The target was a DUF1871 family protein from Peribacillus.

Target sequence: MAEDLYSQVQKLLENWDPFEVGADGYETEIAECMQAIYEVDSVEELSAKIINIYEFSFGEVIKIEDAKKIAAEILLLKEQSSCS

Starting antibody Fv, with heavy (HC) and light (LC) chains each numbered sequentially: VH: EVQLVESGAEVKKPGASVKVSCKASGYTSRKQFMHWVRQAPGQRLEWMGWILLNNGTTKYSQKFQDRVTITRDTSASTAYMELSSLRSEDTAIYYCARLPQTKTPSGRLKNGKYFGYWGQGTLVTVSS VL: QSALTQPASVSGSPGQSITISCTGTSSDIGRYDYVSWFQQHPGKAPKLMLYDVSKRPSGVSSRFSGSKSGNTASLTISGLQAEDEADYYCSSQISAMEFVFGGGTKLTVL

Predicted complex (target, then binder):
Amino acid sequence: MAEDLYSQVQKLLENWDPFEVGADGYETEIAECMQAIYEVDSVEELSAKIINIYEFSFGEVIKIEDAKKIAAEILLLKEQSSCS
Amino acid sequence: EVQLVESGAEVKKPGASVKVSCKASGYTSRKQFMHWVRQAPGQRLEWMGWILLNNGTTKYSQKFQDRVTITRDTSASTAYMELSSLRSEDTAIYYCARLPQTKTPSGRLKNGKYFGYWGQGTLVTVSS
Amino acid sequence: QSALTQPASVSGSPGQSITISCTGTSSDIGRYDYVSWFQQHPGKAPKLMLYDVSKRPSGVSSRFSGSKSGNTASLTISGLQAEDEADYYCSSQISAMEFVFGGGTKLTVL
């Protein structure tokens, strides 16, 4: 079965686990990221939102290069989904 | 169990500055925020900004960004809010507030999205 | 542009139910489920009554309930009691790390 975009992004973010809390420790952050994906179209914008979302929950700043990497992976999935 | 105790009331003249302190007691983590919220007489609550106690990073509301400075001490148990160039409309009660924390399954602390703990408030009166 | 709209006042008799509305936009109440409600008696700091739209902190009566539809959140107080007379404020997150408050509603119990 092909997965929809939301399932693909959710799995990606659960496996990313930047604070080593386990896949199920990010439910609220993943929901906020999924909202952000519909609001922006660039790696710069999405990575900034990701940094803020995770910092507000955990009180730690994700390195910009790590946030840009995950943002780029998300946007690639988004682009692939919209072409089908 | 978390308690926030603010410094005492202050009377200031226009053009002066005021610095309000807020000390947390009970169990606290450095990886959390201290927010500041004010309330002028008969007015709504206004969010002013926050400081991340871990590293001192701040965010200010656009309304206050030119006049507010939020800091913390080296122990991170006390935060300070300084408001400069005071005007009569700055007469208000100034609250510090914090987000409750919960544990993830791994034991790491995670902040909620609501103000669960409030200081008692500091009345700042600005009069000529 | 960053204020949530509440009625200025609402009243009810002991034992009745009342509802206080809090209307925002798709950028705050419509965006996240991070709506909170605070009770404030004169001279006191605000007290959290509800968070995440409908969750009650420990020690808050089940008479207080909350809901949200679209850009409007609601606080319902059933079985009104004299001590419920207070000002009530809603709040919402408008972005990661930023918050906005409603103008407040004075509840009178007659």
């Amino acid at each position: 079965m092909a997965e929809d975009l939301y399932s693909q992004v959710q799995k990606l973010l659960e496996n990313w686990d930047p604070f080593e809390v386990g896949a199920d420790g990010y439910e609220t952050e993943i929901a906020e990221c999924m909202q952000a994906i519909y609001e922006v179209d660039s790696v710069e914008e999405l990575s900034a939102k990701i940094i803020n979302i995770y910092e507000f929950s955990f009180g730690e700043v994700i390195k910009i290069e790590d946030a840009k990497k995950i943002a780029a992976e998300i946007l690639l999935l988004k682009e692939q989904s919209s072409c089908s | 169990e978390v308690q926030l105790v603010e410094s005492g009331a202050e009377v200031k003249k226009p053009g002066a500055s005021v610095k309000v302190s807020c000390k947390a007691s009970g169990y606290t983590s450095r990886k959390q925020f201290m927010h500041w919220v004010r309330q002028a007489p008969g007015q709504r609550l206004e969010w002013m900004g926050w400081i991340l106690l871990n590293n001192g990073t701040t965010k200010y509301s656009q309304k206050f960004q030119d006049r507010v400075t939020i800091t913390r001490d080296t122990s991170a148990s006390t935060a300070y809010m300084e408001l400069s160039s005071l005007r009569s409309e700055d007469t208000a009660i100034y609250y510090c507030a914090r987000l409750p924390q919960t544990k993830t399954p791994s034991g790491r602390l995670k902040n909620g999205k609501y103000f669960g703990y409030w200081g008692q408030g500091t009345l700042v009166t600005v009069s000529s | 542009q960053s204020a949530l709209t509440q009625p200025a006042s609402v009243s009810g008799s002991p034992g009745q139910s009342i509802t206080i509305s809090c209307t925002g936009t798709s950028s705050d109440i419509g965006r996240y489920d991070y709506v909170s409600w605070f009770q404030q008696h004169p001279g006191k700091a605000p007290k959290l009554m509800l968070y995440d739209v409908s969750k009650r902190p420990s020690g808050v009566s089940s008479r207080f309930s909350g809901s949200k539809s679209g850009n409007t959140a609601s606080l319902t107080i059933s079985g009104l009691q004299a001590e419920d007379e207070a000002d009530y404020y809603c709040s919402s997150q408008i972005s990661a790390m930023e918050f906005v408050f409603g103008g407040g509603t004075k509840l009178t119990v007659l």

All structures and outcomes here were predicted by computer, and none was checked by experiment.

Design 1 paired HC L52Y with LC Y34G. Against the starting Fv, the initial reference, it was predicted to bind far more weakly. HC L52 in CDR-H2 had rested on target E55 and G59, while LC Y34 in CDR-L1 had hydrogen-bonded to target E32. The variant could not be placed reliably, so neither swap could be singled out, and both were dropped.

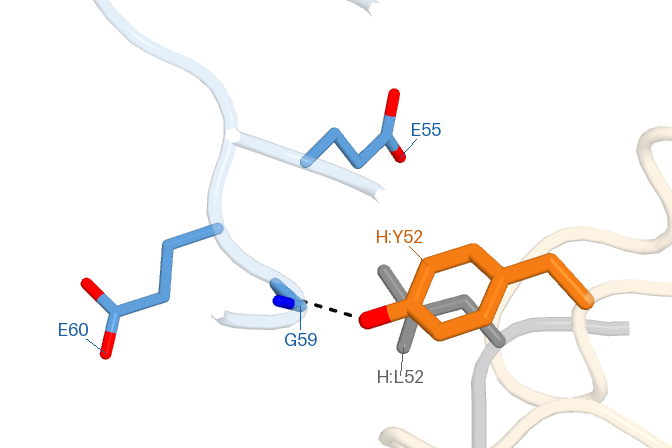
HC L52Y near target E55, G59 and E60, with the old side chain gray, the new one orange and target residues blue. Throughout, dashed lines are the polar contacts of just the one model drawn; the text follows the consensus of the predictions, so the two can differ.

With HC N111S and LC R31S in place, design 2 was expected to bind far worse. HC N111 in CDR-H3 had hydrogen-bonded to the backbone of target F56 and S57, and LC R31 in CDR-L1 had formed a salt bridge with target E39. No dependable pose emerged. The short, neutral serines may have lacked the reach or charge for those contacts.

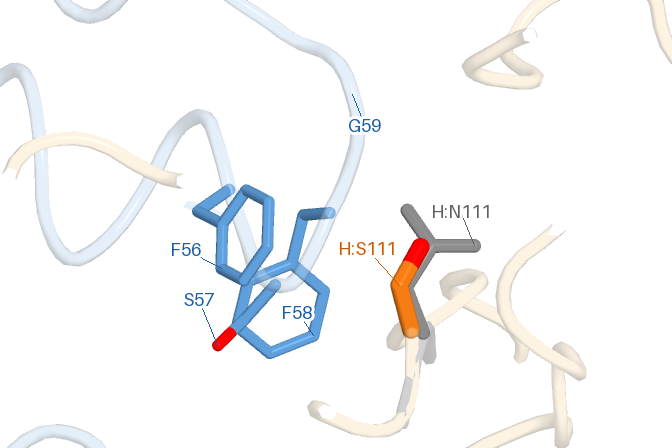
HC N111S, laid onto the earlier pose, beside target F56, S57, F58 and G59.

Following HC K113R and LC Q93Y in design 3, predicted affinity increased. HC R113 in CDR-H3 kept the salt bridge to target E32 and exchanged packing against target F56 for a hydrogen bond to S57. Arginine's broad guanidinium group plausibly suited two polar partners. LC position 93 in CDR-L3 only grazed target E32 and F56, before and after. Neither swap was isolated, and both entered the reference.

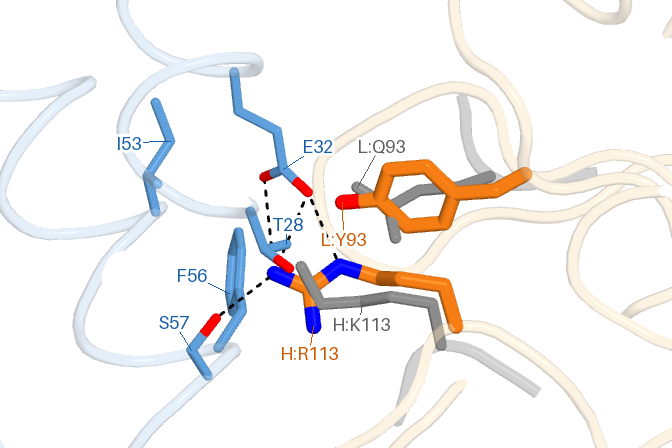
HC K113R and LC Q93Y with target T28, E32, I53, F56 and S57.

Design 4 carried LC A96S and LC M97P, and was predicted to bind about as well as the reference. Both CDR-L3 positions had leaned on target F56. The proline still did, while the serine met target N52 and hydrogen-bonded to its backbone. HC L99 gained contact with target F56 as HC W50 lost it, suggesting an even trade. Neither swap was kept.

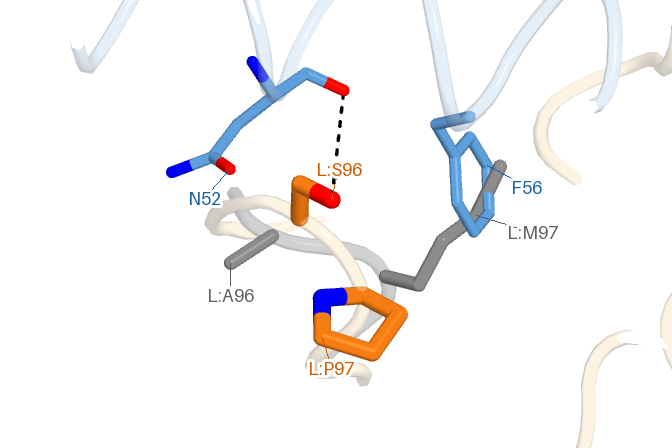
LC A96S and LC M97P beside target N52 and F56.

With HC F33G and LC Y34W, design 5 bound about the same in the prediction. Glycine removed the CDR-H1 ring from target F56, but HC H35 picked up contact there. LC W34 lay against target T28 and E32 without tyrosine's hydrogen bond, and HC T57 gained one to target E55. The gains may have offset the losses, and the reference stood.

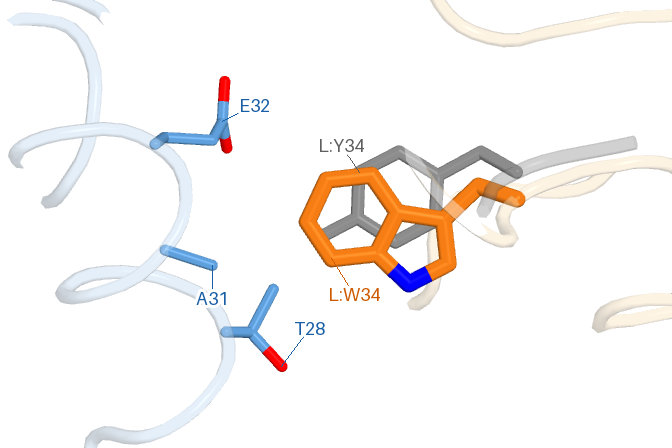
LC Y34W beside target T28, A31 and E32.

After HC L52F, HC N54D and LC Y32F in design 6, computed affinity rose. In CDR-H2, HC F52 lay on target G59, whereas leucine had touched target E55. HC D54 gave up a hydrogen bond to the target G59 backbone, and HC K31 gained one there while losing its salt bridge to target E60. LC F32 in CDR-L1 stayed against target E32 and Q35. A flat ring may fit well over glycine, though no swap was tested alone. All three joined the reference.

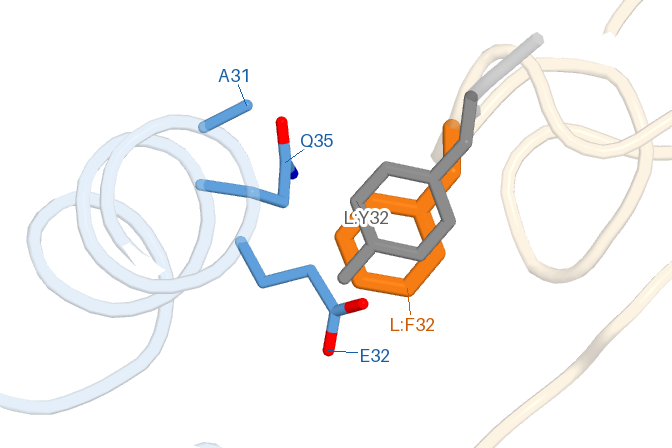
LC Y32F with target A31, E32 and Q35.

Design 7, with HC S106Q and LC Y34P, came out about level with the reference in predicted binding. HC S106 in CDR-H3 had touched target V21, and glutamine instead hydrogen-bonded to the target E20 backbone. LC P34 lost tyrosine's contacts with target T28 and E32, and LC R31 lost its salt bridge. HC R113 gained packing on target T28 and E32, perhaps compensating. LC Y34 thus appeared dispensable here, but the swaps were not retained.

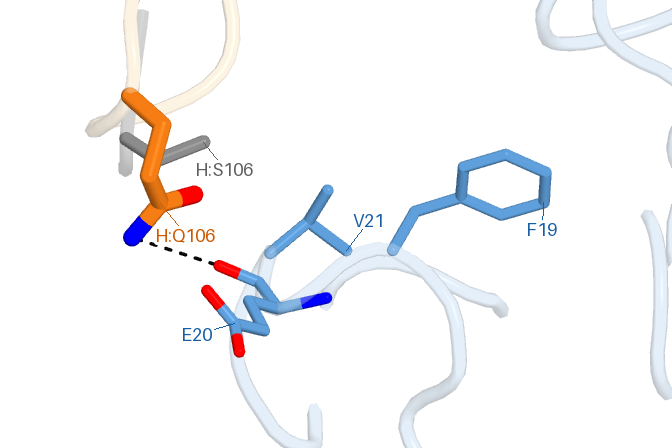
HC S106Q near target F19, E20 and V21, with the old binder laid onto the new pose.

With HC N111Y and LC F32P in place, design 8 was modelled as binding far worse. HC Y111 kept the backbone-to-backbone hydrogen bond with target S57 but lost asparagine's bond to the target F56 backbone. LC P32 hardly reached target E32 and Q35, and both HC K31's hydrogen bond and HC F52's packing at target G59 disappeared. Losing the amide, the LC ring or both could have been responsible.

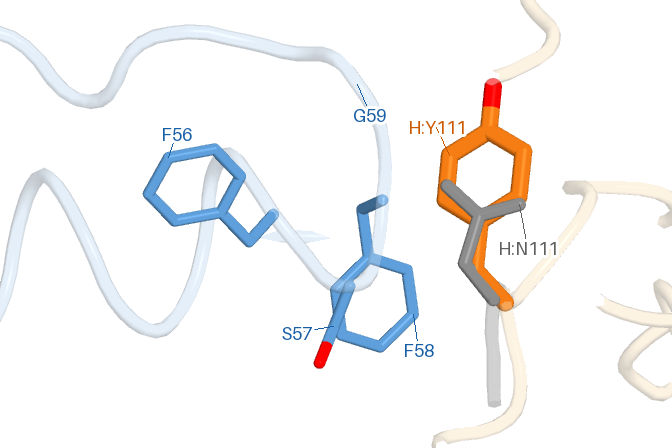
HC N111Y beside target F56, S57, F58 and G59.

Following HC N111Y, LC F32P and LC Y34D in design 9, predicted affinity fell far below the reference. There was no trustworthy pose to inspect. The additional swap replaced a hydrogen-bond donor to target E32 with a carboxylate that might repel it. However, the other two swaps had already fared very poorly together, so the aspartate's share was unknown.

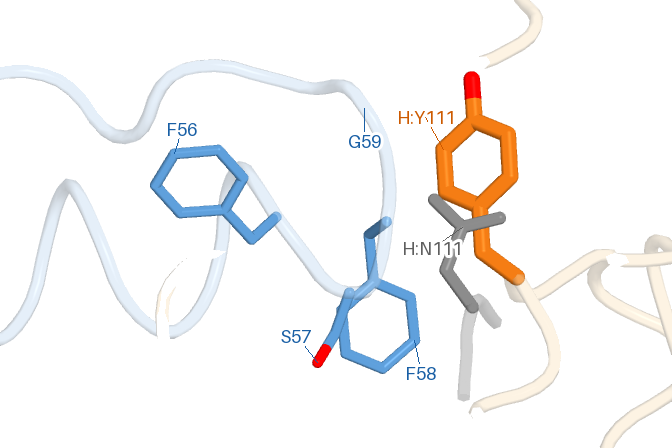
HC N111Y with the target stretch from F56 to G59.

Design 10 combined HC F33Y with LC Y93E and was predicted to bind more weakly than the reference. HC Y33 met target F56 as phenylalanine had. LC E93, however, put a negative charge near target E32, which tyrosine had only brushed. Repulsion seemed the likelier cause, although a cost from the added HC hydroxyl was not excluded.

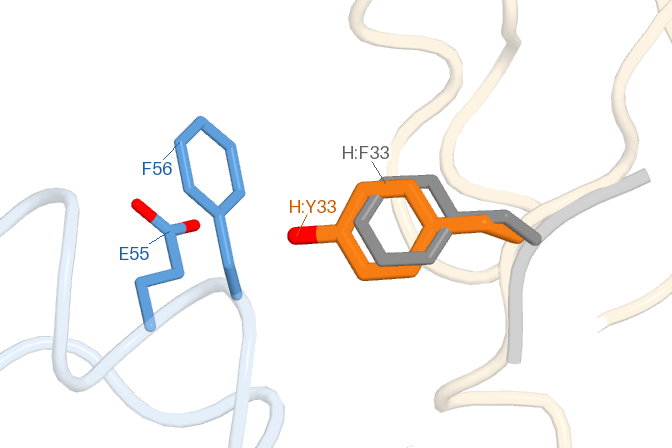
HC F33Y beside target E55 and F56.

With HC G116A and LC F32Y, design 11 was expected to bind better, and it became the reference. HC position 116 in CDR-H3 had no consistent target contact with either residue, and the restored LC Y32 lay against target E32 and Q35 just as phenylalanine had. The contacts did not explain the gain. Alanine might have stiffened the loop, but its effect was not isolated.

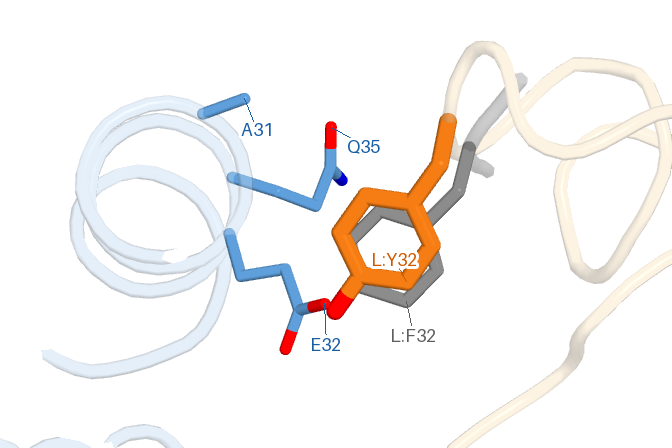
LC F32Y beside target A31, E32 and Q35.

After HC S106W and LC I94N in design 12, computed affinity decreased. HC W106 touched target V21, as the much smaller serine had, and LC position 94 in CDR-L3 made no lasting contact either way. HC K31 left target G59 for a salt bridge with E60. Excess bulk or a disturbed CDR-L3 was conceivable, but the contacts gave no clear cause.

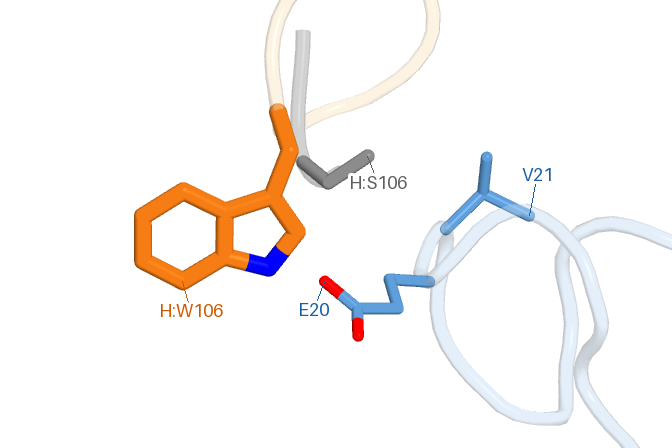
HC S106W near target E20 and V21.

Design 13, carrying HC S106Y and LC Y32E, was a weaker predicted binder than the reference. HC Y106 rested on target E20 instead of V21. LC E32 touched target A31 and lost the ring's packing against target E32 and Q35. A carboxylate was probably a poor match for this acidic helix, though another large aromatic at HC position 106 may also have cost something.

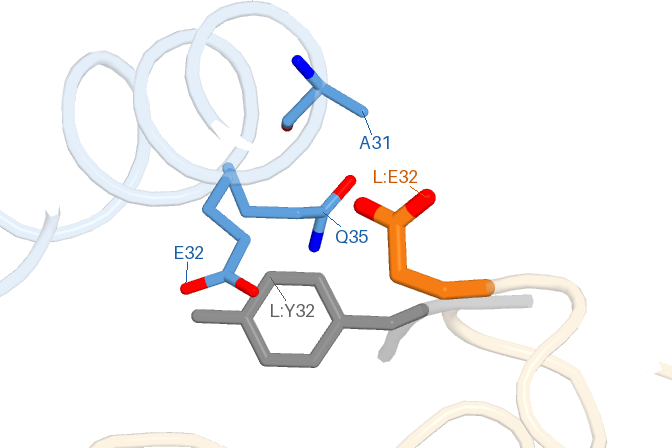
LC Y32E with target A31, E32 and Q35.

With HC K110S and LC Y32I in place, design 14 was predicted to bind far worse. HC K110 in CDR-H3 had hydrogen-bonded to the target G25 backbone, paired with target E29 and lain against target F58. Serine offered neither that length nor that charge, and isoleucine removed the LC ring. With no reliable pose for the variant, both explanations remained inferences.

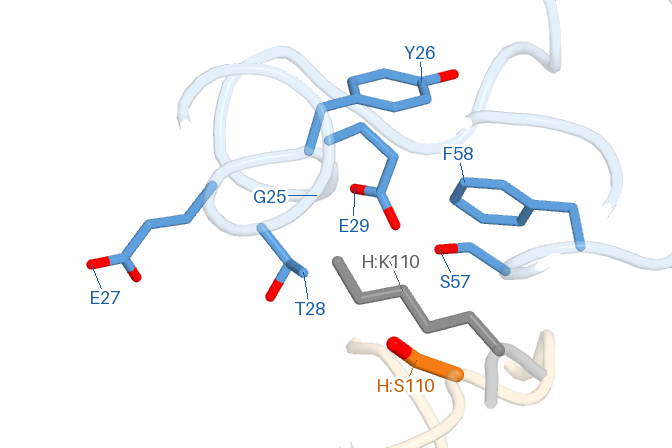
HC K110S among target G25, T28, E29, S57 and F58.

Following LC R31M and LC Y32P in design 15, modelled affinity dropped sharply. Methionine removed a like-charge approach to target K49, but also the salt bridge to target E39. Proline gave up the ring's packing, and both new residues merely skimmed target Q35. CDR-L1 appeared to have lost much of its hold on this helix, possibly because proline also constrained the backbone.

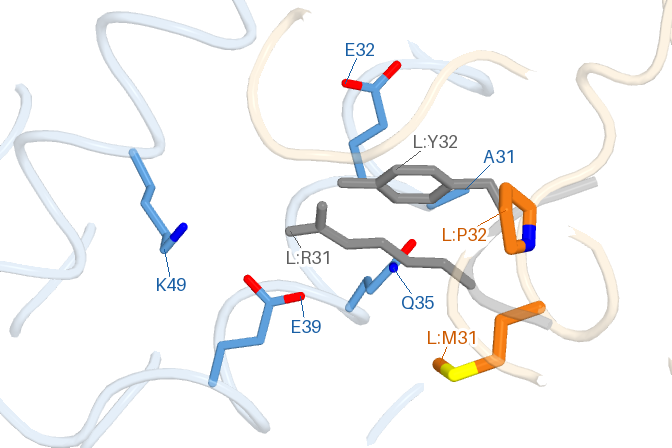
LC R31M and LC Y32P with target A31, E32, Q35, E39 and K49.

Design 16 introduced HC T104I and LC Y93T, and its predicted binding was weaker than the reference's. HC I104 in CDR-H3 kept threonine's contact with target V21, while LC T93 lost a faint touch on target E32. These small changes explained little. The LC tyrosine might have supported neighbouring loops, but that was conjecture. Both swaps were dropped.

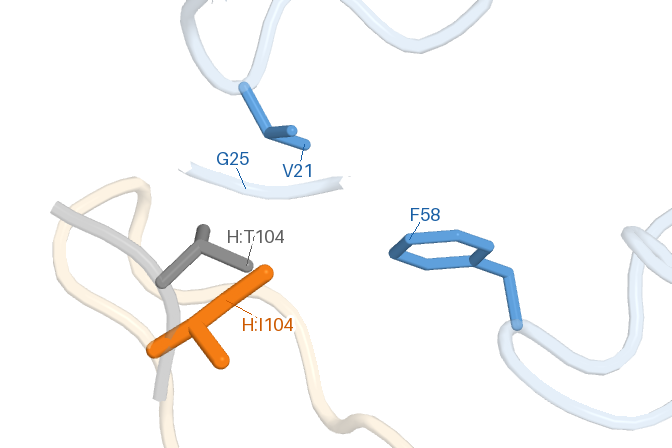
HC T104I near target V21, G25 and F58.

The best overall was design 11, which differed from the start by HC L52F, N54D, K113R and G116A, and by LC Q93Y. It was predicted to bind far better than the starting Fv, with moderate confidence in its interface.

Final sequences: VH: EVQLVESGAEVKKPGASVKVSCKASGYTSRKQFMHWVRQAPGQRLEWMGWIFLDNGTTKYSQKFQDRVTITRDTSASTAYMELSSLRSEDTAIYYCARLPQTKTPSGRLKNGRYFAYWGQGTLVTVSS VL: QSALTQPASVSGSPGQSITISCTGTSSDIGRYDYVSWFQQHPGKAPKLMLYDVSKRPSGVSSRFSGSKSGNTASLTISGLQAEDEADYYCSSYISAMEFVFGGGTKLTVL

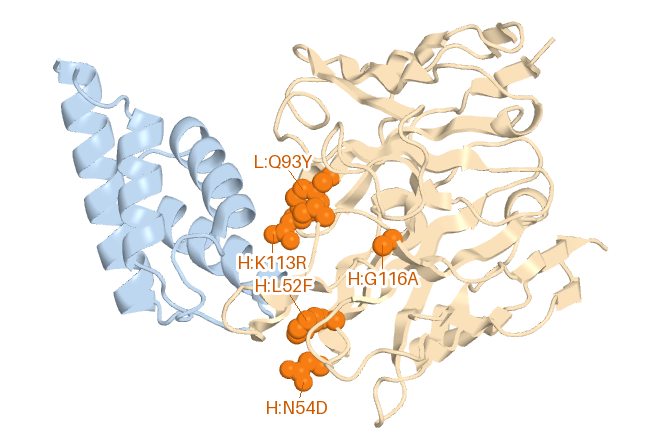
The final complex, with the target pale blue, the binder pale orange and side chains that differ from the start as orange spheres.

The predictions favored long, positive side chains facing the target's glutamates: HC R108 at target E60, HC K110 at target E29, HC R113 at target E32 and LC R31 at target E39. They also favored the small amide of HC N111 against the target F56 and S57 backbone, and an aromatic ring at LC position 32 over target E32 and Q35. Nonpolar side chains, HC F33 and W50 with LC A96 and M97, surrounded target F56, while HC F52 covered target G59. HC position 33 and LC positions 34, 96 and 97 tolerated some changes without a clear gain.

The predictions disfavored designs that shortened HC K110, replaced HC N111, neutralized LC R31, removed the ring at LC position 32, added acid near target E32 or put a bulky aromatic at HC position 106. Every design changed several residues, so each of these preferences was inferred from combinations.